# Nanobody variants against the FAD assembly factor SdhE

The surface considered here on SdhE, an FAD assembly factor from Alphaproteobacteria, consists of helices and neighbouring loops. It mixes charged side chains with exposed hydrophobic ones and includes the end of the chain. All structures are computed, and each statement about binding is a prediction drawn from a modelled interface rather than a measurement.

Target sequence: MAEAETGLDARRKRLIFRAWHRGTRETDLILGRFADAHVAEFSDADMADFERLLDVPDPDIFVWVTGAGPVPKEDVSPVVERLIAFHHQVR

Starting nanobody: QWQLVESGGGLVQAGGSLRLSCTASGFPIDVFVNGWYRQTAGNEREWVAFIFDGGKTNYADSVKGRFTISRDNAKNTVYLQMNSLKPEDTAVYYCATIDFLPPISRSWGQGTPVTVSS

In silico complex, binder last:
């Protein structure tokens, strides 16, 4: 059943599943916790942006969320900015 | 008391090699993402390399192919092997541990200076 237990549609459930199953502990937590917090409220555009983000290699995502290097122009999106903000430590 | 202590810095000629070490005390180093950063006077710290739980690594473009990060969990130590050193690699090198749970936080060592002379 695509919408079991949470009332979320299949696309959103698949995004949450993909976010948690990256294959490294670090990236699973970074993307998975963000997905748990936000995927339910994503617009269609946000979901498309997140689907693209999920194709980015894990080490590159970590570089972005820590501020170690810039997000390439082709990868910039409101969802990527929100991911970075979600993990940002103020001071 | 949690501490990171860097060592292995010094003066080296261009084209030479150094190996930096970073030993953690008070916590197991492999609980966090480990990294090296470097800083020149008047600038923000610049990322150099990360090593992750599964042994994957990532490097800044400026050091790819010349620097290698590695970890020895039994010694609670992270290394940075720096080969083919250039004068532009001159900096204070800092070991970092990165807690990647939100919010992301970093802990730093005191730094070890590296000077690459022409």

Residues are numbered sequentially along each chain, not by an antibody scheme. Each variant is made from, and compared with, the best design so far. The starting nanobody has no reliable placement on the target.

## CDR3 and its neighbouring loops

Mutating binder Pro103 to His and Ile104 to His, both in CDR3, is predicted to impair binding. Neither design docks convincingly, so contacts cannot explain the difference.

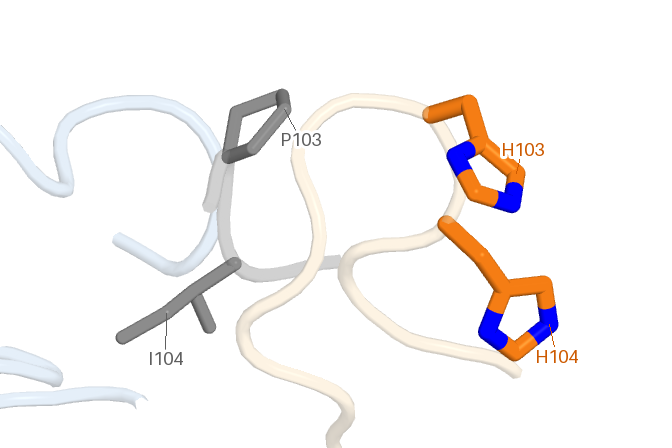
Pro103 to His and Ile104 to His, with the old binder laid onto the new pose; old side chains are gray, new ones orange and target residues blue, though none is near enough here. Here and below, any dashes link polar atoms that lie close in one sampled model; the description keeps to bonds found in a majority of the models.

With Phe32 to Tyr in CDR1 and Pro102 to Gly in CDR3, predicted affinity is much higher. The nanobody now takes a defined position, although its Tyr32 has no consistent partner and Gly102 only grazes target Arg33 and His87. Glycine may free the loop from proline's backbone constraint, but the two effects cannot be separated. Both mutations are carried forward.

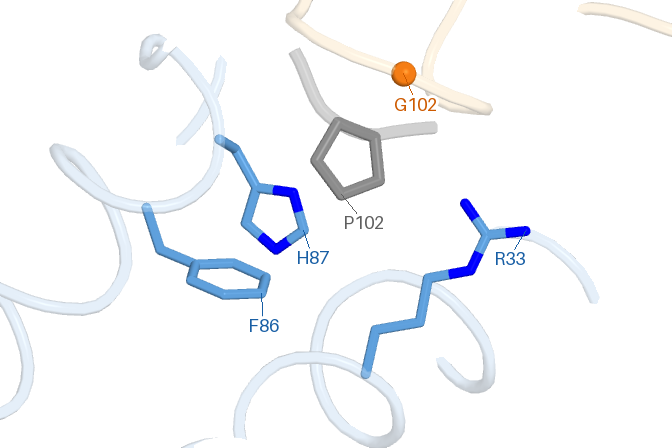
Pro102 to Gly, with target Arg33, Phe86 and His87.

The combination of binder Ile29 to Leu, Asn58 to Thr, Phe100 to Val and Arg106 to Tyr is predicted to improve binding. Val100 keeps the phenylalanine's contacts with target Glu26, Leu29 and Phe62 and adds Ile30, while binder Leu101 now reaches target Leu29. A compact branched side chain may seat the loop better. Tyr106 preserves a hydrogen bond to the target Thr66 backbone and also rests against Arg91.

Thr58 still touches target Pro59 but gives up the asparagine's hydrogen bonds and its contact with Val63. Binder position 29 has no steady partner in either form. All four mutations are kept.

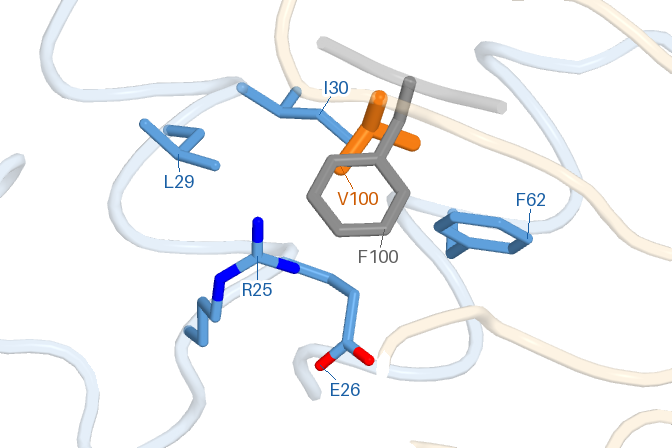
Phe100 to Val, with target Glu26, Leu29, Ile30 and Phe62.

## CDR2 and CDR3 around target Phe62

Binder Phe50 to Met with Gly102 to Ser greatly reduces predicted binding. The Phe50 ring lies against target Phe62, Val63 and Ala68, and Gly102 is at the edge of Arg33, whereas the variant has no dependable pose. Losing either the flat ring or glycine's flexibility could be responsible.

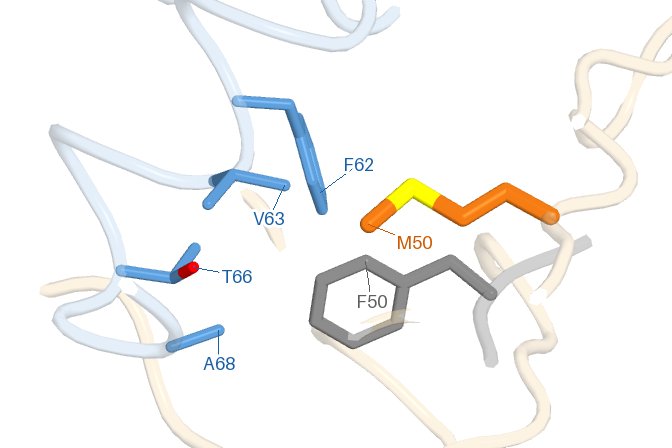
Phe50 to Met, with target Phe62, Val63, Thr66 and Ala68.

For binder Phe50 to Leu with Tyr106 to Ile, predicted affinity is much lower. Leu50 retains target Phe62 but not Val63 or Ala68, and Ile106 loses the hydrogen bond to Thr66. Binder Tyr37 picks up Ala68, but Leu101 and Pro103 part from target Leu29 and Gln89, respectively. Hydrophobic character alone appears insufficient to replace this pair of rings.

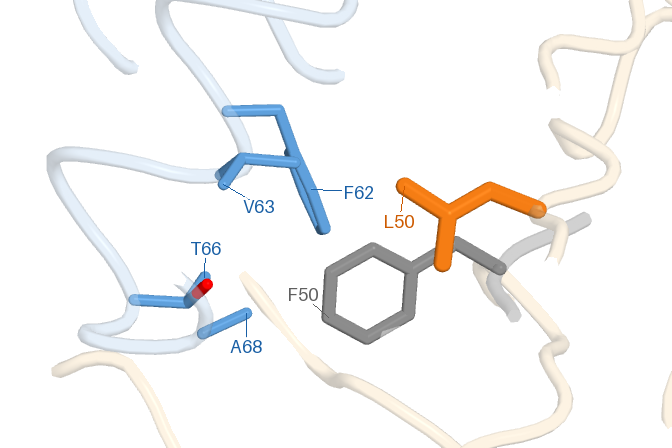
Phe50 to Leu, with target Phe62, Val63, Thr66 and Ala68.

## CDR1 and the CDR3 tip

Together, binder Val33 to Thr, Gly102 to Tyr, Pro103 to Gly and Ile104 to Pro are predicted to impair binding. Thr33 stays against target Phe62 and trades packing with Glu26 for a backbone hydrogen bond. Tyr102 and Gly103 only skim the target, and Pro103's contact with target Gln89 disappears. Pro104 keeps target Val65, Thr66 and His87 and adds His88. Target Arg25 gains a salt bridge to binder Asp99 but loses a backbone hydrogen bond with Val31. These mixed changes point to no single cause.

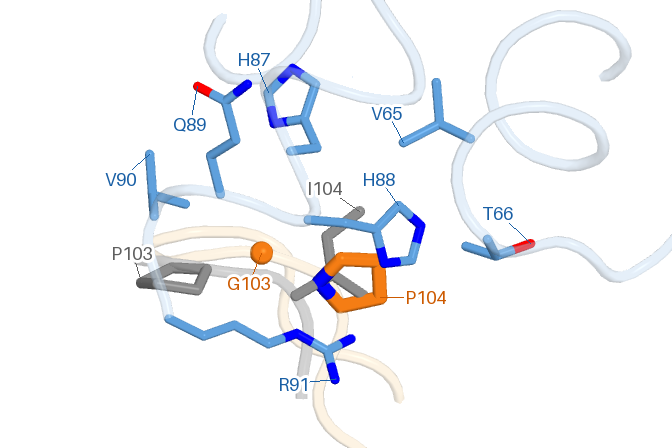
Ile104 to Pro and Pro103 to Gly, with target Val65, Thr66 and His87 through Arg91.

With binder Val31 to Gln and Ile104 to His, predicted binding is improved. Both positions lose contacts: Gln31 lacks the backbone hydrogen bond to target Arg25, and His104 leaves Val65, Thr66 and His87. Elsewhere, binder Asp53 meets target Thr24, hydrogen bonds to the Arg25 backbone and escapes the like charge of Glu26, while binder Asp99 forms a salt bridge with Arg25.

These polar gains may outweigh the losses, which also include binder Val100's contact with target Phe62 and Leu101's backbone bond to Arg33. Both mutations are carried forward, and in this design binder Tyr106 engages target Val90.

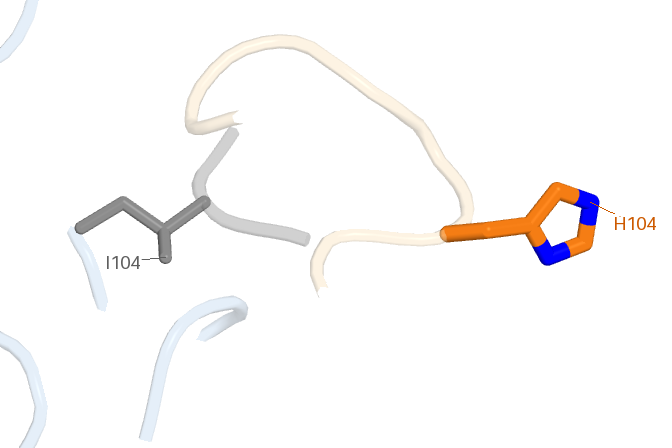
Ile104 to His, with the old binder laid onto the new pose and no target residue near enough to draw.

## The target helix from Arg25 to Arg33 and the loop at Val90

Mutating binder Phe50 to Thr, Asp99 to Asn, Leu101 to Phe and Tyr106 to Phe is predicted to impair binding severely. No credible pose remains. The mutations remove the ring beside target Phe62, the charge that pairs with Arg25 and the hydroxyl that probably bonds to the Val90 backbone. They also add bulk near target Leu29 and Arg33, and any of these changes could contribute.

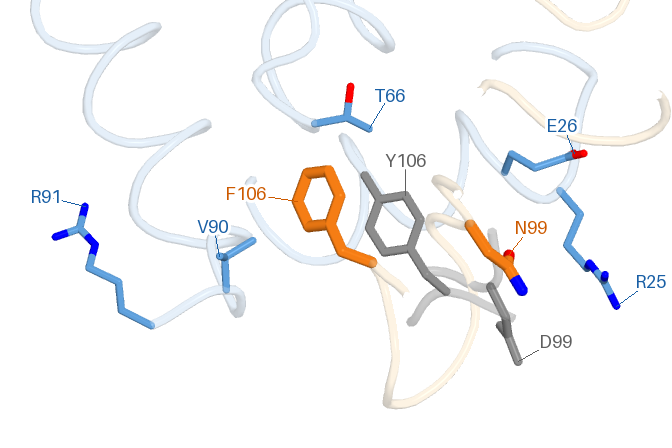
Tyr106 to Phe and Asp99 to Asn, with target Arg25, Glu26, Thr66, Val90 and Arg91.

A variant carrying Phe52 to Tyr, Val100 to Phe, Leu101 to Arg and Tyr106 to Phe has much lower predicted affinity. It cannot be placed with confidence. In the best design so far, Phe52 covers target Pro59 and Phe62, and Val100 and Leu101 sit along the helix bearing Ile30. Added bulk or polarity may disturb that fit.

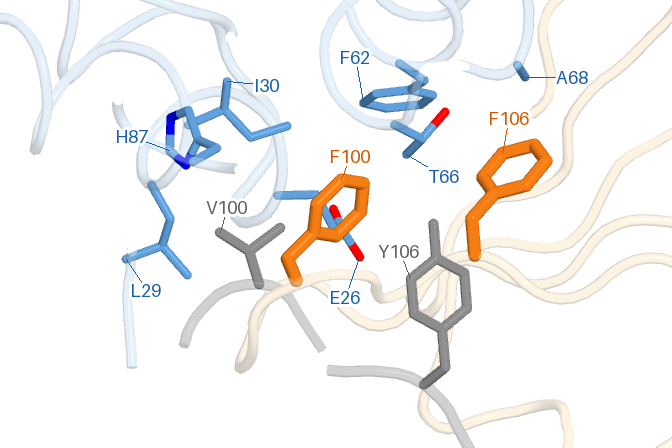
Val100 to Phe and Tyr106 to Phe, with target Glu26, Leu29, Ile30, Phe62 and Thr66.

When binder Gln31 to Arg accompanies Val100 to Phe, Leu101 to Arg and Tyr106 to Phe, predicted binding is sharply reduced. Arg31 remains peripheral. Phe100 spreads as far as target Val65, His87 and Val90, and its backbone hydrogen bond moves from Glu26 to Arg33. Arg101 puts positive charge beside target Arg25, while binder Ser105 and Phe106 lack the earlier hydrogen bonds to Gln89 and Val90. Repulsion and lost bonds plausibly outweigh the wider packing.

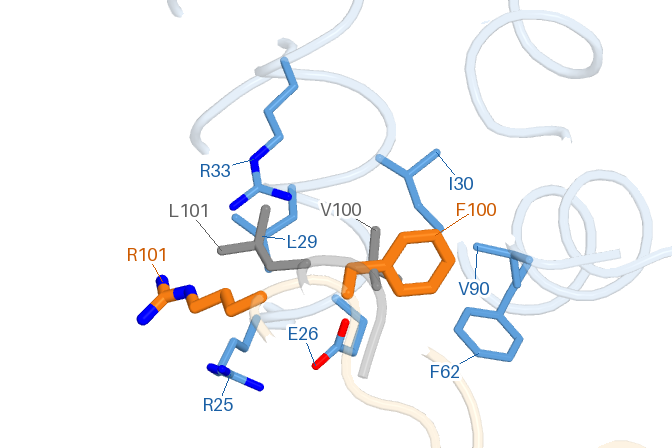
Val100 to Phe and Leu101 to Arg, with target Arg25, Glu26, Leu29, Ile30 and Arg33.

## The hydrophobic centre and its rim

Pairing binder Val33 to Tyr with Tyr106 to Asn makes predicted affinity much lower. Val33 nestles against target Glu26 and Phe62, where tyrosine may be too large, and asparagine may be too short to reach Val90. The variant has no reliable pose in which to check either idea.

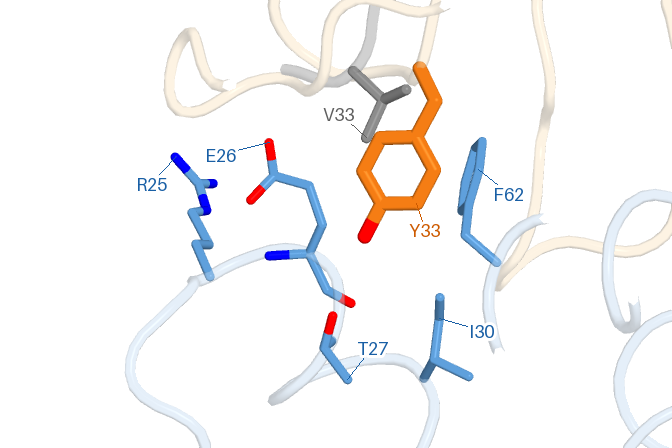
Val33 to Tyr, with target Arg25, Glu26, Thr27, Ile30 and Phe62.

Binder Phe50 to Met with Tyr106 to Phe is predicted to impair binding greatly. The nanobody shifts: Phe106 leaves target Val90 for Phe62, Val63, Thr66 and Ala68, largely Phe50's former patch, and Met50 lies against Pro59 and Phe62. Binder Tyr37 and Glu44 gain contacts, but Trp47 loses target Val63 and Ala68, and Phe52 loses Pro59. The new arrangement seems a poor substitute for the original aromatic cluster.

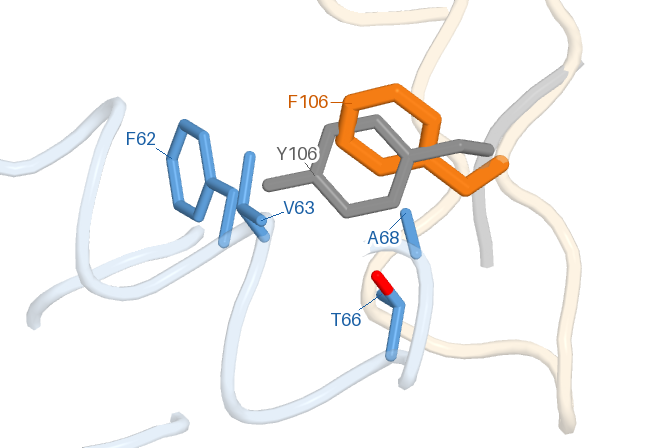
Tyr106 to Phe, with the old binder laid onto the new pose, beside target Phe62, Val63, Thr66 and Ala68.

With binder Val33 to Leu and Tyr106 to Phe, predicted binding is greatly reduced. The variant finds no convincing position. Leucine may crowd target Glu26 and Phe62, or the missing hydroxyl may release the hold on Val90.

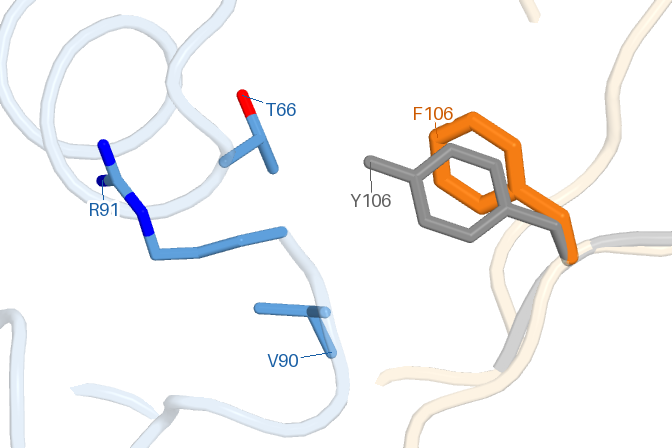
Tyr106 to Phe, with the variant laid onto the earlier design's pose, beside target Thr66, Val90 and Arg91.

Mutating binder Thr58 to Met and Tyr106 to His gives much lower predicted affinity. Met58 touches target Pro59 as threonine does, but His106 moves from Val90 to Thr66 and makes no hydrogen bond. Binder Asp53 also loses target Thr24 and Arg25, and Asp99 loses its salt bridge, suggesting that the disturbance spreads across the interface.

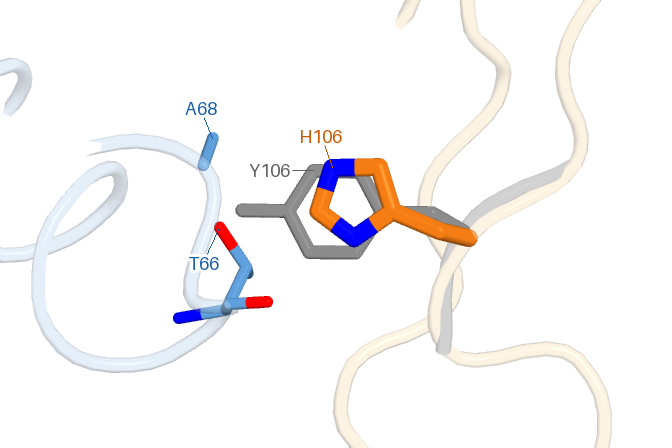
Tyr106 to His, with the old binder laid onto the new pose, beside target Thr66 and Ala68.

In CDR2, Phe50 to Leu with Phe52 to Trp is predicted to impair binding strongly. The two phenylalanines jointly cover target Pro59, Phe62, Val63 and Ala68. Shrinking one and enlarging the other probably spoils their shared shape, and no trustworthy pose results.

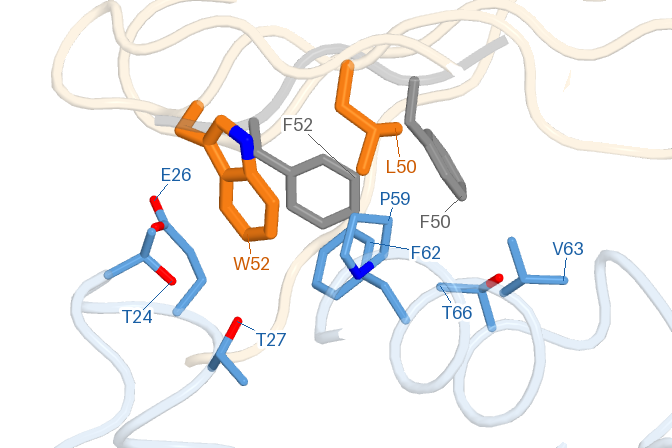
Phe52 to Trp and Phe50 to Leu, with target residues including Pro59, Phe62 and Val63.

For binder Leu101 to Asp with Tyr106 to Val, predicted binding is much reduced. Asp101 keeps contact with target Leu29 and forms a salt bridge with Arg33, while Val106 touches Val90 without bonding to its backbone. The new charge pair apparently does not repay the lost hydrogen bond and hydrophobic surface.

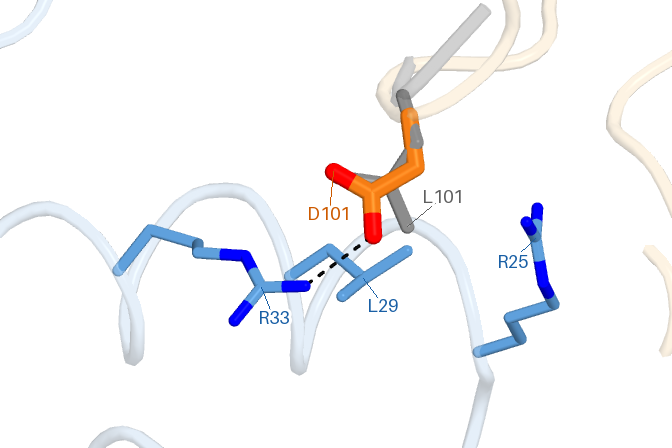
Leu101 to Asp, with target Arg25, Leu29 and Arg33.

## The whole interface

The best design overall carries Ile29 to Leu, Val31 to Gln, Phe32 to Tyr, Asn58 to Thr, Phe100 to Val, Pro102 to Gly, Ile104 to His and Arg106 to Tyr. Its predicted affinity is much higher than the starting nanobody's, and its interface is modelled with confidence.

Final sequence: QWQLVESGGGLVQAGGSLRLSCTASGFPLDQYVNGWYRQTAGNEREWVAFIFDGGKTTYADSVKGRFTISRDNAKNTVYLQMNSLKPEDTAVYYCATIDVLGPHSYSWGQGTPVTVSS

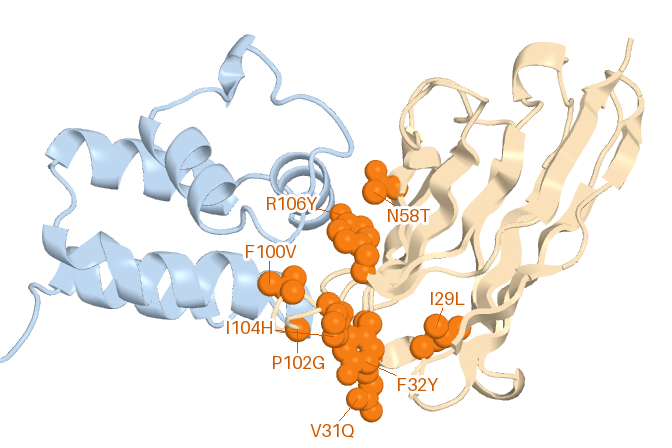
The final complex, with the target pale blue, the binder pale orange and side chains that differ from the start as orange spheres.

Every variant combines mutations, so preferences at single positions are inferences. The predictions favor an aromatic core of binder Trp47, Phe50 and Phe52 over target Pro59, Phe62, Val63 and Ala68. Beside it they favor modest aliphatic side chains: binder Val33 and Ile98 against target Phe62, and Val100 and Leu101 along the helix from Glu26 to Arg33, followed by a flexible Gly102. At the rim they favor polar anchors, with binder Asp53 and Asp99 engaging target Arg25, and Ser105 and Tyr106 bonding to the backbone of Gln89 and Val90.

They disfavor replacing binder Phe50 or Tyr106, since every variant that does so has much lower predicted affinity. They also weigh against extra bulk at binder positions 33, 52 and 100, and against either charge at 101.